An arginine set between two glycines marked one loop of the target, a YlxR domain-containing protein from Actinomycetes. Nothing was tested at the bench: the structures and all changes in binding came from computation.

Target sequence: MRRHGKLEYGGQAAPLRTCVGCRIRTVKSELLRLVVVEGRVVPDPLGRLPGRGASLHPTLRCLELAERRRAFPRAFRVTGPLDATPVRAHLEGLDAD

Starting minibinder, 73 residues: SEEERREIYRLLRILFYEYPDEAYDAMDELFEEEGIEPPEGGFKMSFEEWIEYFRGDPELGRKLIEKFIRNNQ

Computed backbone of the complex, before any changes:
Amino acid sequence: MRRHGKLEYGGQAAPLRTCVGCRIRTVKSELLRLVVVEGRVVPDPLGRLPGRGASLHPTLRCLELAERRRAFPRAFRVTGPLDATPVRAHLEGLDAD
Amino acid sequence: SEEERREIYRLLRILFYEYPDEAYDAMDELFEEEGIEPPEGGFKMSFEEWIEYFRGDPELGRKLIEKFIRNNQ
Repeated sequence: MRRHGKLEYGGQAAPLRTCVGCRIRTVKSELLRLVVVEGRVVPDPLGRLPGRGASLHPTLRCLELAERRRAFPRAFRVTGPLDATPVRAHLEGLDAD
Repeated sequence: SEEERREIYRLLRILFYEYPDEAYDAMDELFEEEGIEPPEGGFKMSFEEWIEYFRGDPELGRKLIEKFIRNNQ
């Protein structure tokens, strides 16, 4: 429902999202989308998985910041601990290139 | 009206399927502003379940769409 009562979509502006680790607003395309599947935080690099998403710079530093700040349960609006092992494995794979 | 409800349904589908993260942001803000408790188990709801939730309350659905637009101008 943009400007004329219609939803604006397909716009080419670079949307901003906040990294849950370092909390800096960053162009969405530079961030890794994360979702929760069965108590695990999993990477969603194609942005196609359903559910609430969180955004993270694809670096181990930002992952460690998010874990230290206990950012994942808050970001996903869930109770209880979440297992971020899938994200760590994904990021470590990037570093091993 | 039925015409309004059809338009709300069409827009909700665009929000959730094309802009899921922005839709969740708008939804969180809407629930807080209106003082509404999210439905039980909302973090696990599919896009279709959320769309049906708002179709059942068209005024709230309209407010979600307006919030989304305001947030993403």

A script chose the substitutions, and each round was compared with the template, the best design up to that point. The first template, the starting design, could not be placed reliably on the target, so its contacts were unknown.

Round 1 changed aspartate 28 to glutamate in the binder's second helix. Predicted binding was weaker. The longer side chain kept the negative charge, and the placement stayed too uncertain to suggest a cause.

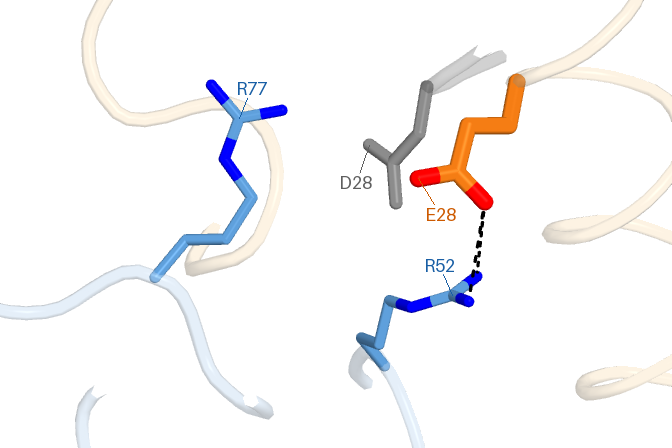
Aspartate 28 to glutamate near Arg52 and Arg77, with the old side chain gray, the new one orange and target residues blue. In every panel, a dashed line is a polar contact in that particular model; the discussion ignores those that don't recur across predictions.

Round 2 paired aspartate 28 to glutamate with isoleucine 69 to valine in the fourth helix. The pair ranked worse. Again no dependable complex emerged, and neither substitution was kept.

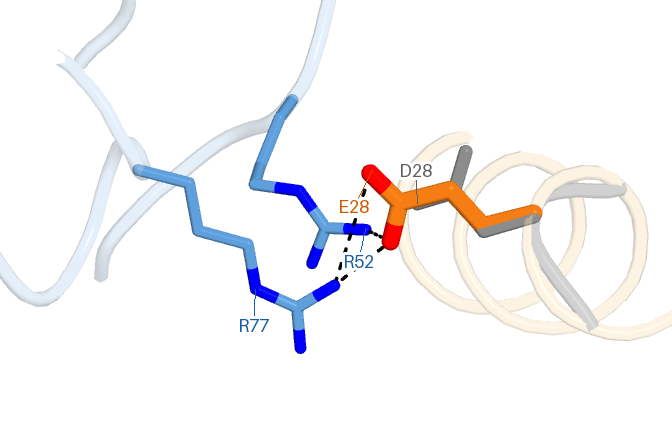
Aspartate 28 to glutamate near target Arg52 and Arg77, with the old binder laid onto the new pose.

Round 3 changed glutamate 22 to glutamine and aspartate 28 to asparagine in the second helix, and phenylalanine 47 to histidine in the third. The result was a predicted loss. Removing negative charge may have been unhelpful against an arginine-rich target, but no trustworthy contacts were available to check this.

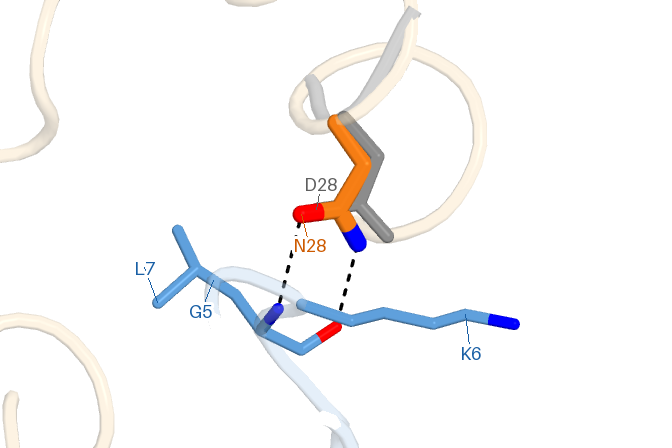
Aspartate 28 to asparagine near target Gly5, Lys6 and Leu7, with the old binder laid onto the new pose.

Round 4 changed lysine 44 to phenylalanine in a binder loop. Predicted binding was reduced. The aromatic ring alone did not settle where the binder sat.

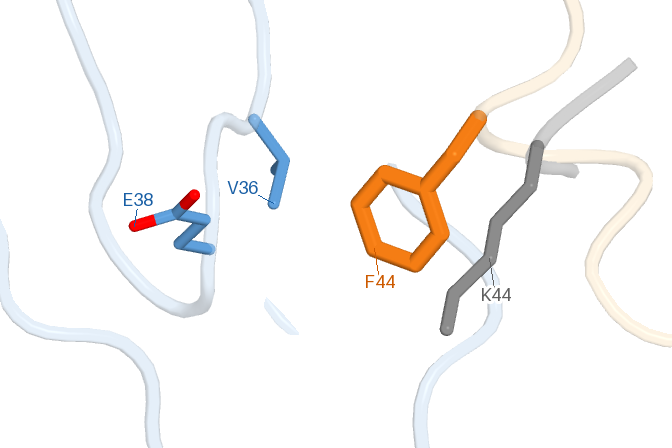
Lysine 44 to phenylalanine near target Val36 and Glu38.

Round 5 changed tyrosine 17 to lysine in the first helix. This design ranked better and became the template. It could now be placed on the target, although Lys17 made no lasting contact, so the interface did not explain the gain.

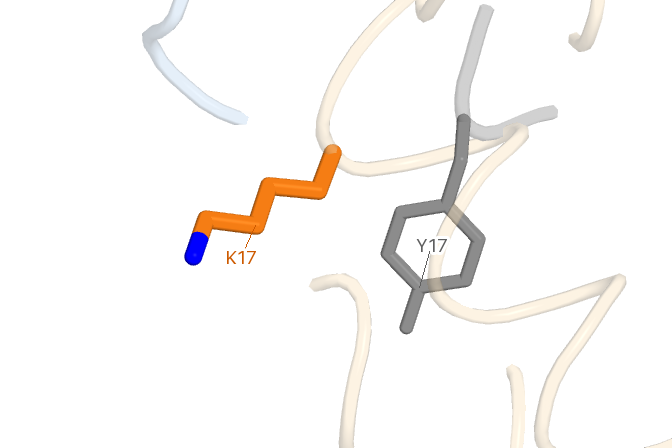
Tyrosine 17 to lysine, with no target residue near enough to draw.

Round 6 changed leucine 15 to isoleucine, at a first-helix position with no consistent target partner. Predicted binding was stronger, and the substitution was kept. Ile15 had no such partner either; its branching may have adjusted the binder's own packing.

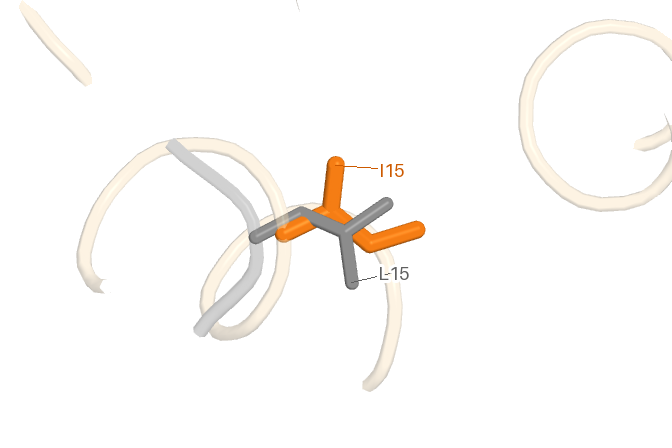
Leucine 15 to isoleucine, with no target residue in drawing range.

Round 7 changed phenylalanine 43 to asparagine and lysine 44 to phenylalanine. In this loop, Phe43 had rested on target Val36 and Val78 and shared a backbone hydrogen bond with Arg52, while Lys44 had only grazed target Gly51. The pair gave a predicted gain and entered the template.

Phe44 took over the valines. Asn43 kept the backbone bond, also packed against and hydrogen-bonded to target Arg52, and bonded to the backbone of target Phe76 and Arg77. Binder Glu22 gained a salt bridge to target Arg17. The substitutions probably cooperated, one covering the hydrophobic patch while the other met polar groups beside it.

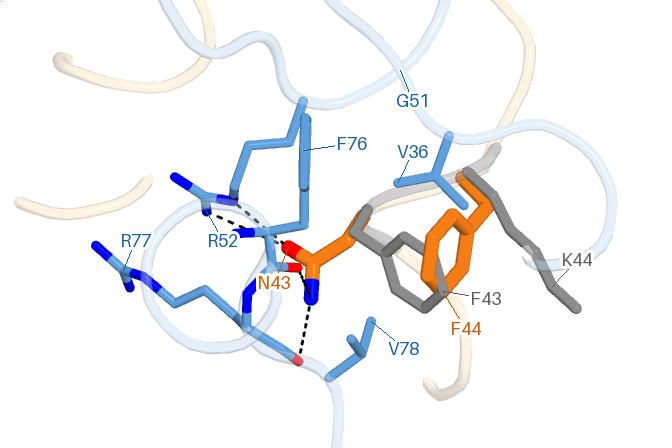
Phenylalanine 43 to asparagine and lysine 44 to phenylalanine among target Val36, Gly51, Arg52, Phe76, Arg77 and Val78.

Round 8 changed phenylalanine 47 to aspartate, replacing a ring that lay against target Pro50. Predicted binding was much weaker. Asp47 still touched Pro50 and hydrogen-bonded to the backbone of target Gly51, but the binder moved. Its Pro20 left target Arg33, Glu22 lost its bridge to Arg17, and Asn43 lost its backbone bond to Arg52. New packing of binder Asp21 on Arg17 and Asn43 on Arg77 apparently could not compensate.

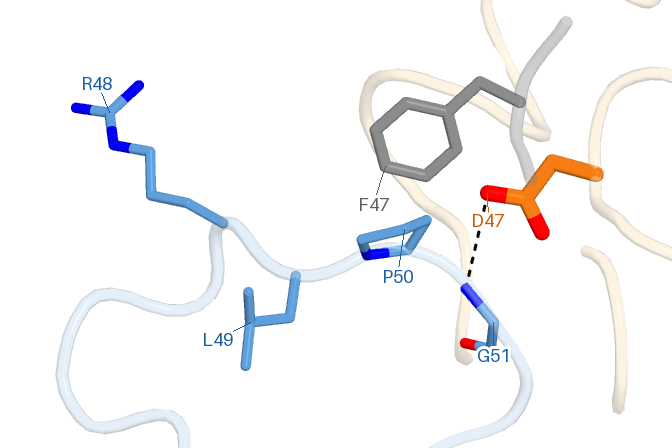
Phenylalanine 47 to aspartate beside target Arg48, Leu49, Pro50 and Gly51.

Round 9 changed phenylalanine 47 to glutamine at the same contact with target Pro50. It ranked far worse. Gln47 stayed on the proline, yet the binder shifted, with the same gains and losses elsewhere as in round 8. Since glutamine is neutral, the likelier problem was a polar group against the nonpolar proline ring, rather than charge alone.

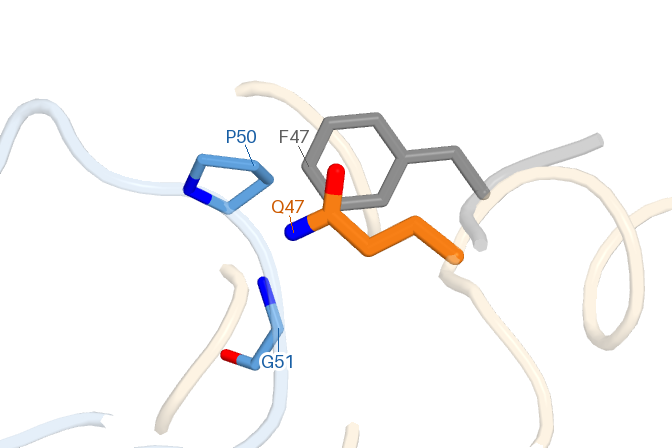
Phenylalanine 47 to glutamine beside target Pro50 and Gly51, with the old binder laid onto the new pose.

Round 10 changed asparagine 43 to tyrosine, at the loop position bonded to target Arg52, Phe76 and Arg77. A large predicted loss followed, and the binder could no longer be placed reliably. Tyrosine presumably could not reproduce the small amide's hydrogen bonds, and Phe44 now held the valine patch where a ring at 43 had once rested.

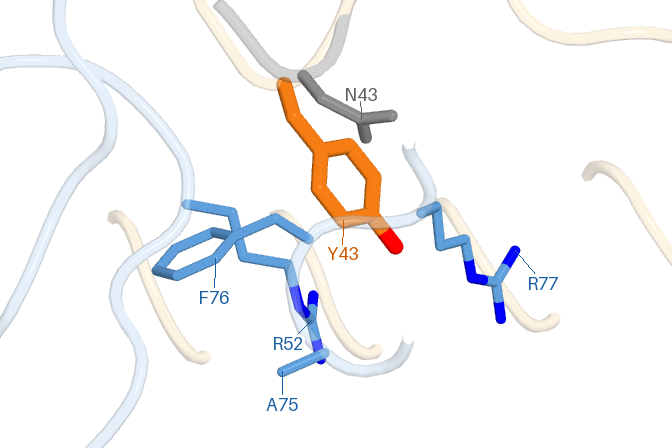
Asparagine 43 to tyrosine near target Arg52, Ala75, Phe76 and Arg77.

Round 11 changed asparagine 43 to isoleucine, at the same hydrogen-bonding position, and asparagine 72 to glutamine, where the fourth helix brushed target Lys6. Predicted binding was sharply reduced, and the placement became uncertain. Isoleucine's side chain cannot form hydrogen bonds, making it the likelier cause, though Gln72 was not tested separately.

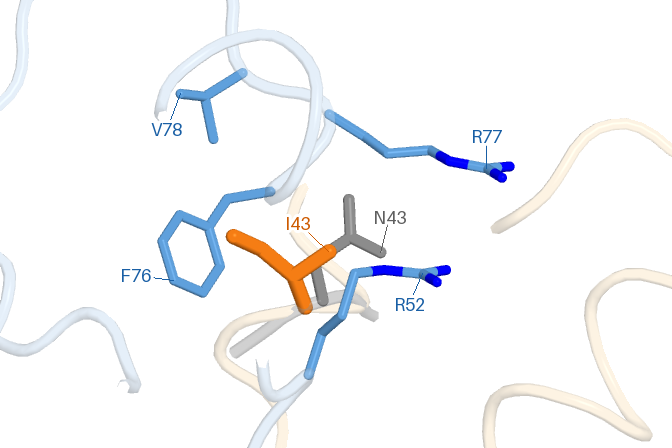
Asparagine 43 to isoleucine near target Arg52, Phe76, Arg77 and Val78.

Round 12 changed glutamate 18 to aspartate, aspartate 21 to tyrosine and phenylalanine 47 to tyrosine. Glu18, in the first helix, had no regular partner; Asp21, in the second, formed salt bridges with target Lys28 and Arg33; Phe47 touched target Pro50. The design ranked far worse and had no dependable placement. Removing the acid at 21 was a plausible cause, as was adding a polar hydroxyl at 47.

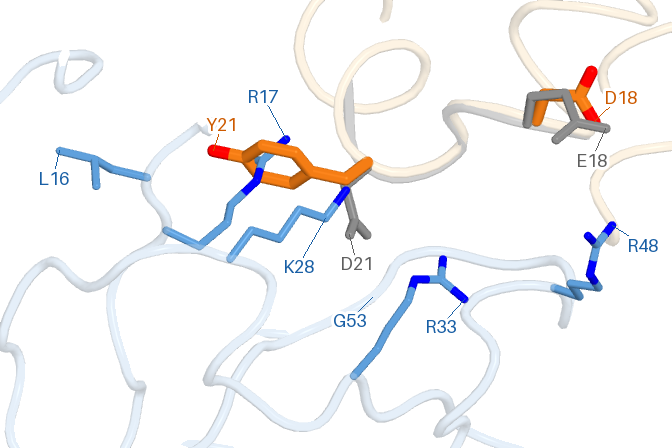
Aspartate 21 to tyrosine and glutamate 18 to aspartate near target Arg17, Lys28 and Arg33, with the variant laid onto the earlier pose.

Round 13 changed isoleucine 14 to glutamate, glutamate 18 to aspartate and phenylalanine 47 to alanine. Of the old residues, only Phe47 had a steady contact, with target Pro50. Predicted binding was improved, and all three substitutions passed into the template.

The binder shifted. Glu14, in the first helix, packed against target Lys6 and Leu7 and hydrogen-bonded to the Leu7 backbone, Asp18 skimmed Lys6, and binder Phe68 reached Leu7. Ala47 let go of Pro50, suggesting that this contact was dispensable and that a small nonpolar residue avoided the trouble seen with polar ones. The new hold near the target's N-terminus may have supplied the gain, but no substitution was isolated.

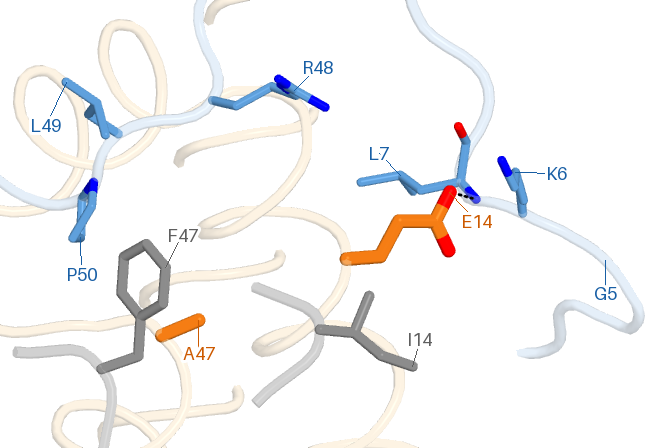
Isoleucine 14 to glutamate and phenylalanine 47 to alanine, with target Gly5, Lys6, Leu7, Arg48, Leu49 and Pro50.

Round 14 changed tyrosine 19 to phenylalanine, aspartate 28 to glutamate and phenylalanine 44 to isoleucine. Loop residue Tyr19 had lain on target Tyr9, Asp28 had bridged target Arg52 and Arg77, and Phe44 had covered target Val36 and Val78. The predicted loss was large.

Phe19 lost Tyr9, Glu28 kept only Arg52, and Ile44 reached only Val36. As the binder moved, its Asp21 and Asp25 found new polar contacts in the target's Arg52 loop, but Asn43 lost a hydrogen bond to Arg52 and Phe68 left Leu7. These conservative swaps probably spoiled a fit that depended on length and shape, though their shares could not be separated.

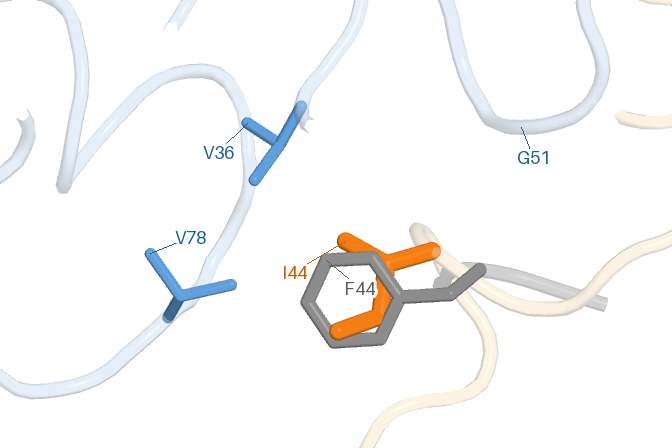
Phenylalanine 44 to isoleucine near target Val36, Gly51 and Val78.

Round 15 changed leucine 11 to proline and phenylalanine 68 to valine. Leu11, in the first helix, had touched target Met1 and Arg3, and Phe68, in the fourth, target Leu7. Predicted binding was essentially unchanged, and the template stayed. Neither new residue held the target, but the binder shifted and its Asp18 formed a salt bridge with target Arg48. Either that offset the lost packing, or the packing mattered little.

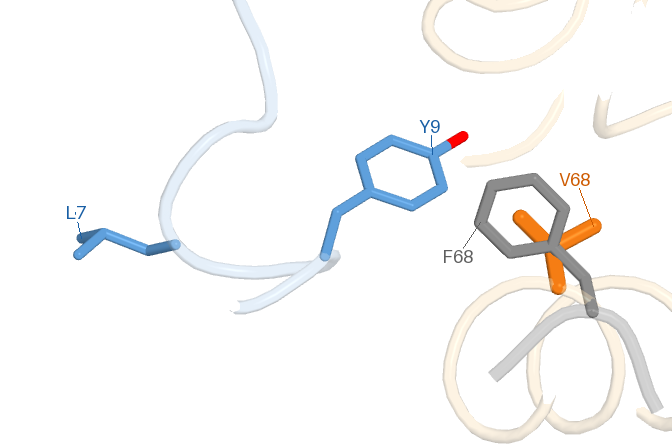
Phenylalanine 68 to valine near target Leu7 and Tyr9.

Round 16 changed aspartate 21 to arginine and glutamine 73 to leucine. Asp21 had paired with target Lys28 and Arg33, while the terminal Gln73 had lightly touched target Gln12. Predicted binding was far weaker, with no reliable placement. Repulsion between the new arginine and those basic residues was the likely reason, although Leu73 could have contributed.

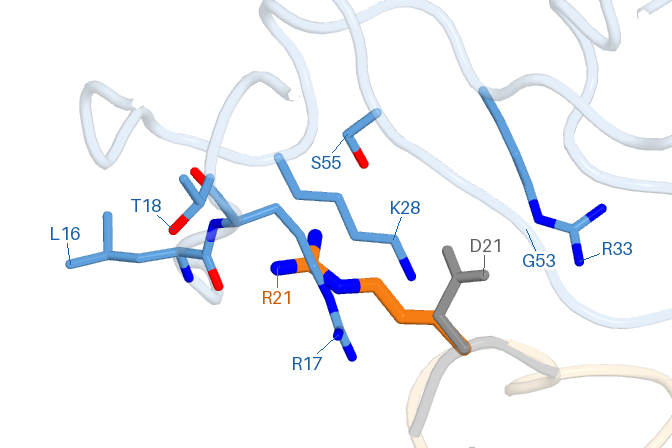
Aspartate 21 to arginine near target Arg17, Lys28 and Arg33, with the variant laid onto the earlier pose.

Round 17 changed methionine 27 to leucine, at a second-helix position without a steady target contact. It ranked about the same and was not kept. Leu27 also stayed clear of the target, and a shift that took binder Phe68 off target Leu7 had little apparent cost.

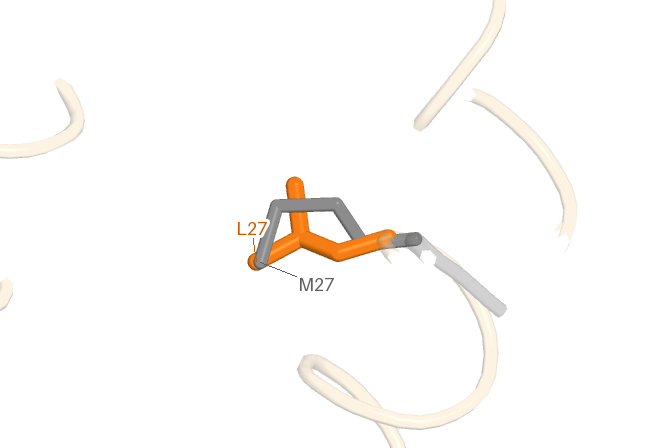
Methionine 27 to leucine, with no target residue close enough to show.

The best design came from round 13 and carried Glu14, Ile15, Lys17, Asp18, Asn43, Phe44 and Ala47. It ranked far better than the start, and its interface was predicted with confidence.

Final sequence: SEEERREIYRLLREIFKDYPDEAYDAMDELFEEEGIEPPEGGNFMSAEEWIEYFRGDPELGRKLIEKFIRNNQ

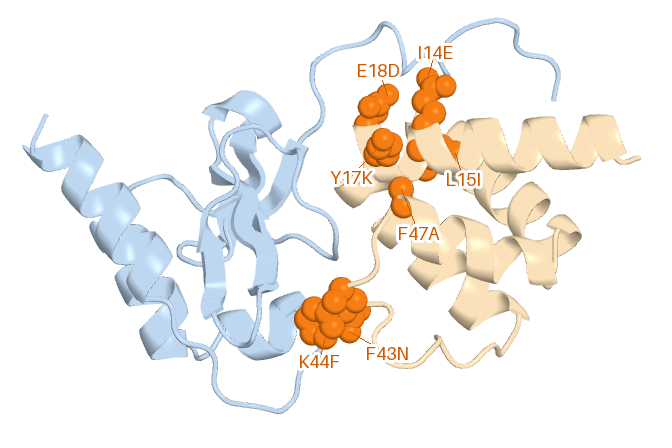
The whole final complex, with the target pale blue, the binder pale orange and side chains that differ from the start as orange spheres.

Overall, the predictions favored an acidic second helix against this basic target: binder Asp21 met Lys28 and Arg33, Glu22 met Arg17 and Lys28, Asp25 met Arg17, and Asp28 met Arg52 and Arg77. In the binder's loop, they favored a small amide at 43 for target Arg52 and the Phe76 and Arg77 backbone, beside an aromatic ring at 44 spanning Val36 and Val78. Binder Glu14 and Ile15 against target Leu7, Tyr19 on Tyr9, and Tyr24 on Gly51 and Arg52 extended the modelled interface, while positions 11, 27 and 68 appeared more tolerant.

The predictions argued against polar side chains at 47 beside target Pro50, and against tyrosine at 43. Designs that put isoleucine at 43, removed the acid at 21, lengthened Asp28 or lost the ring at 44 also ranked worse, though most of that evidence came from combined substitutions.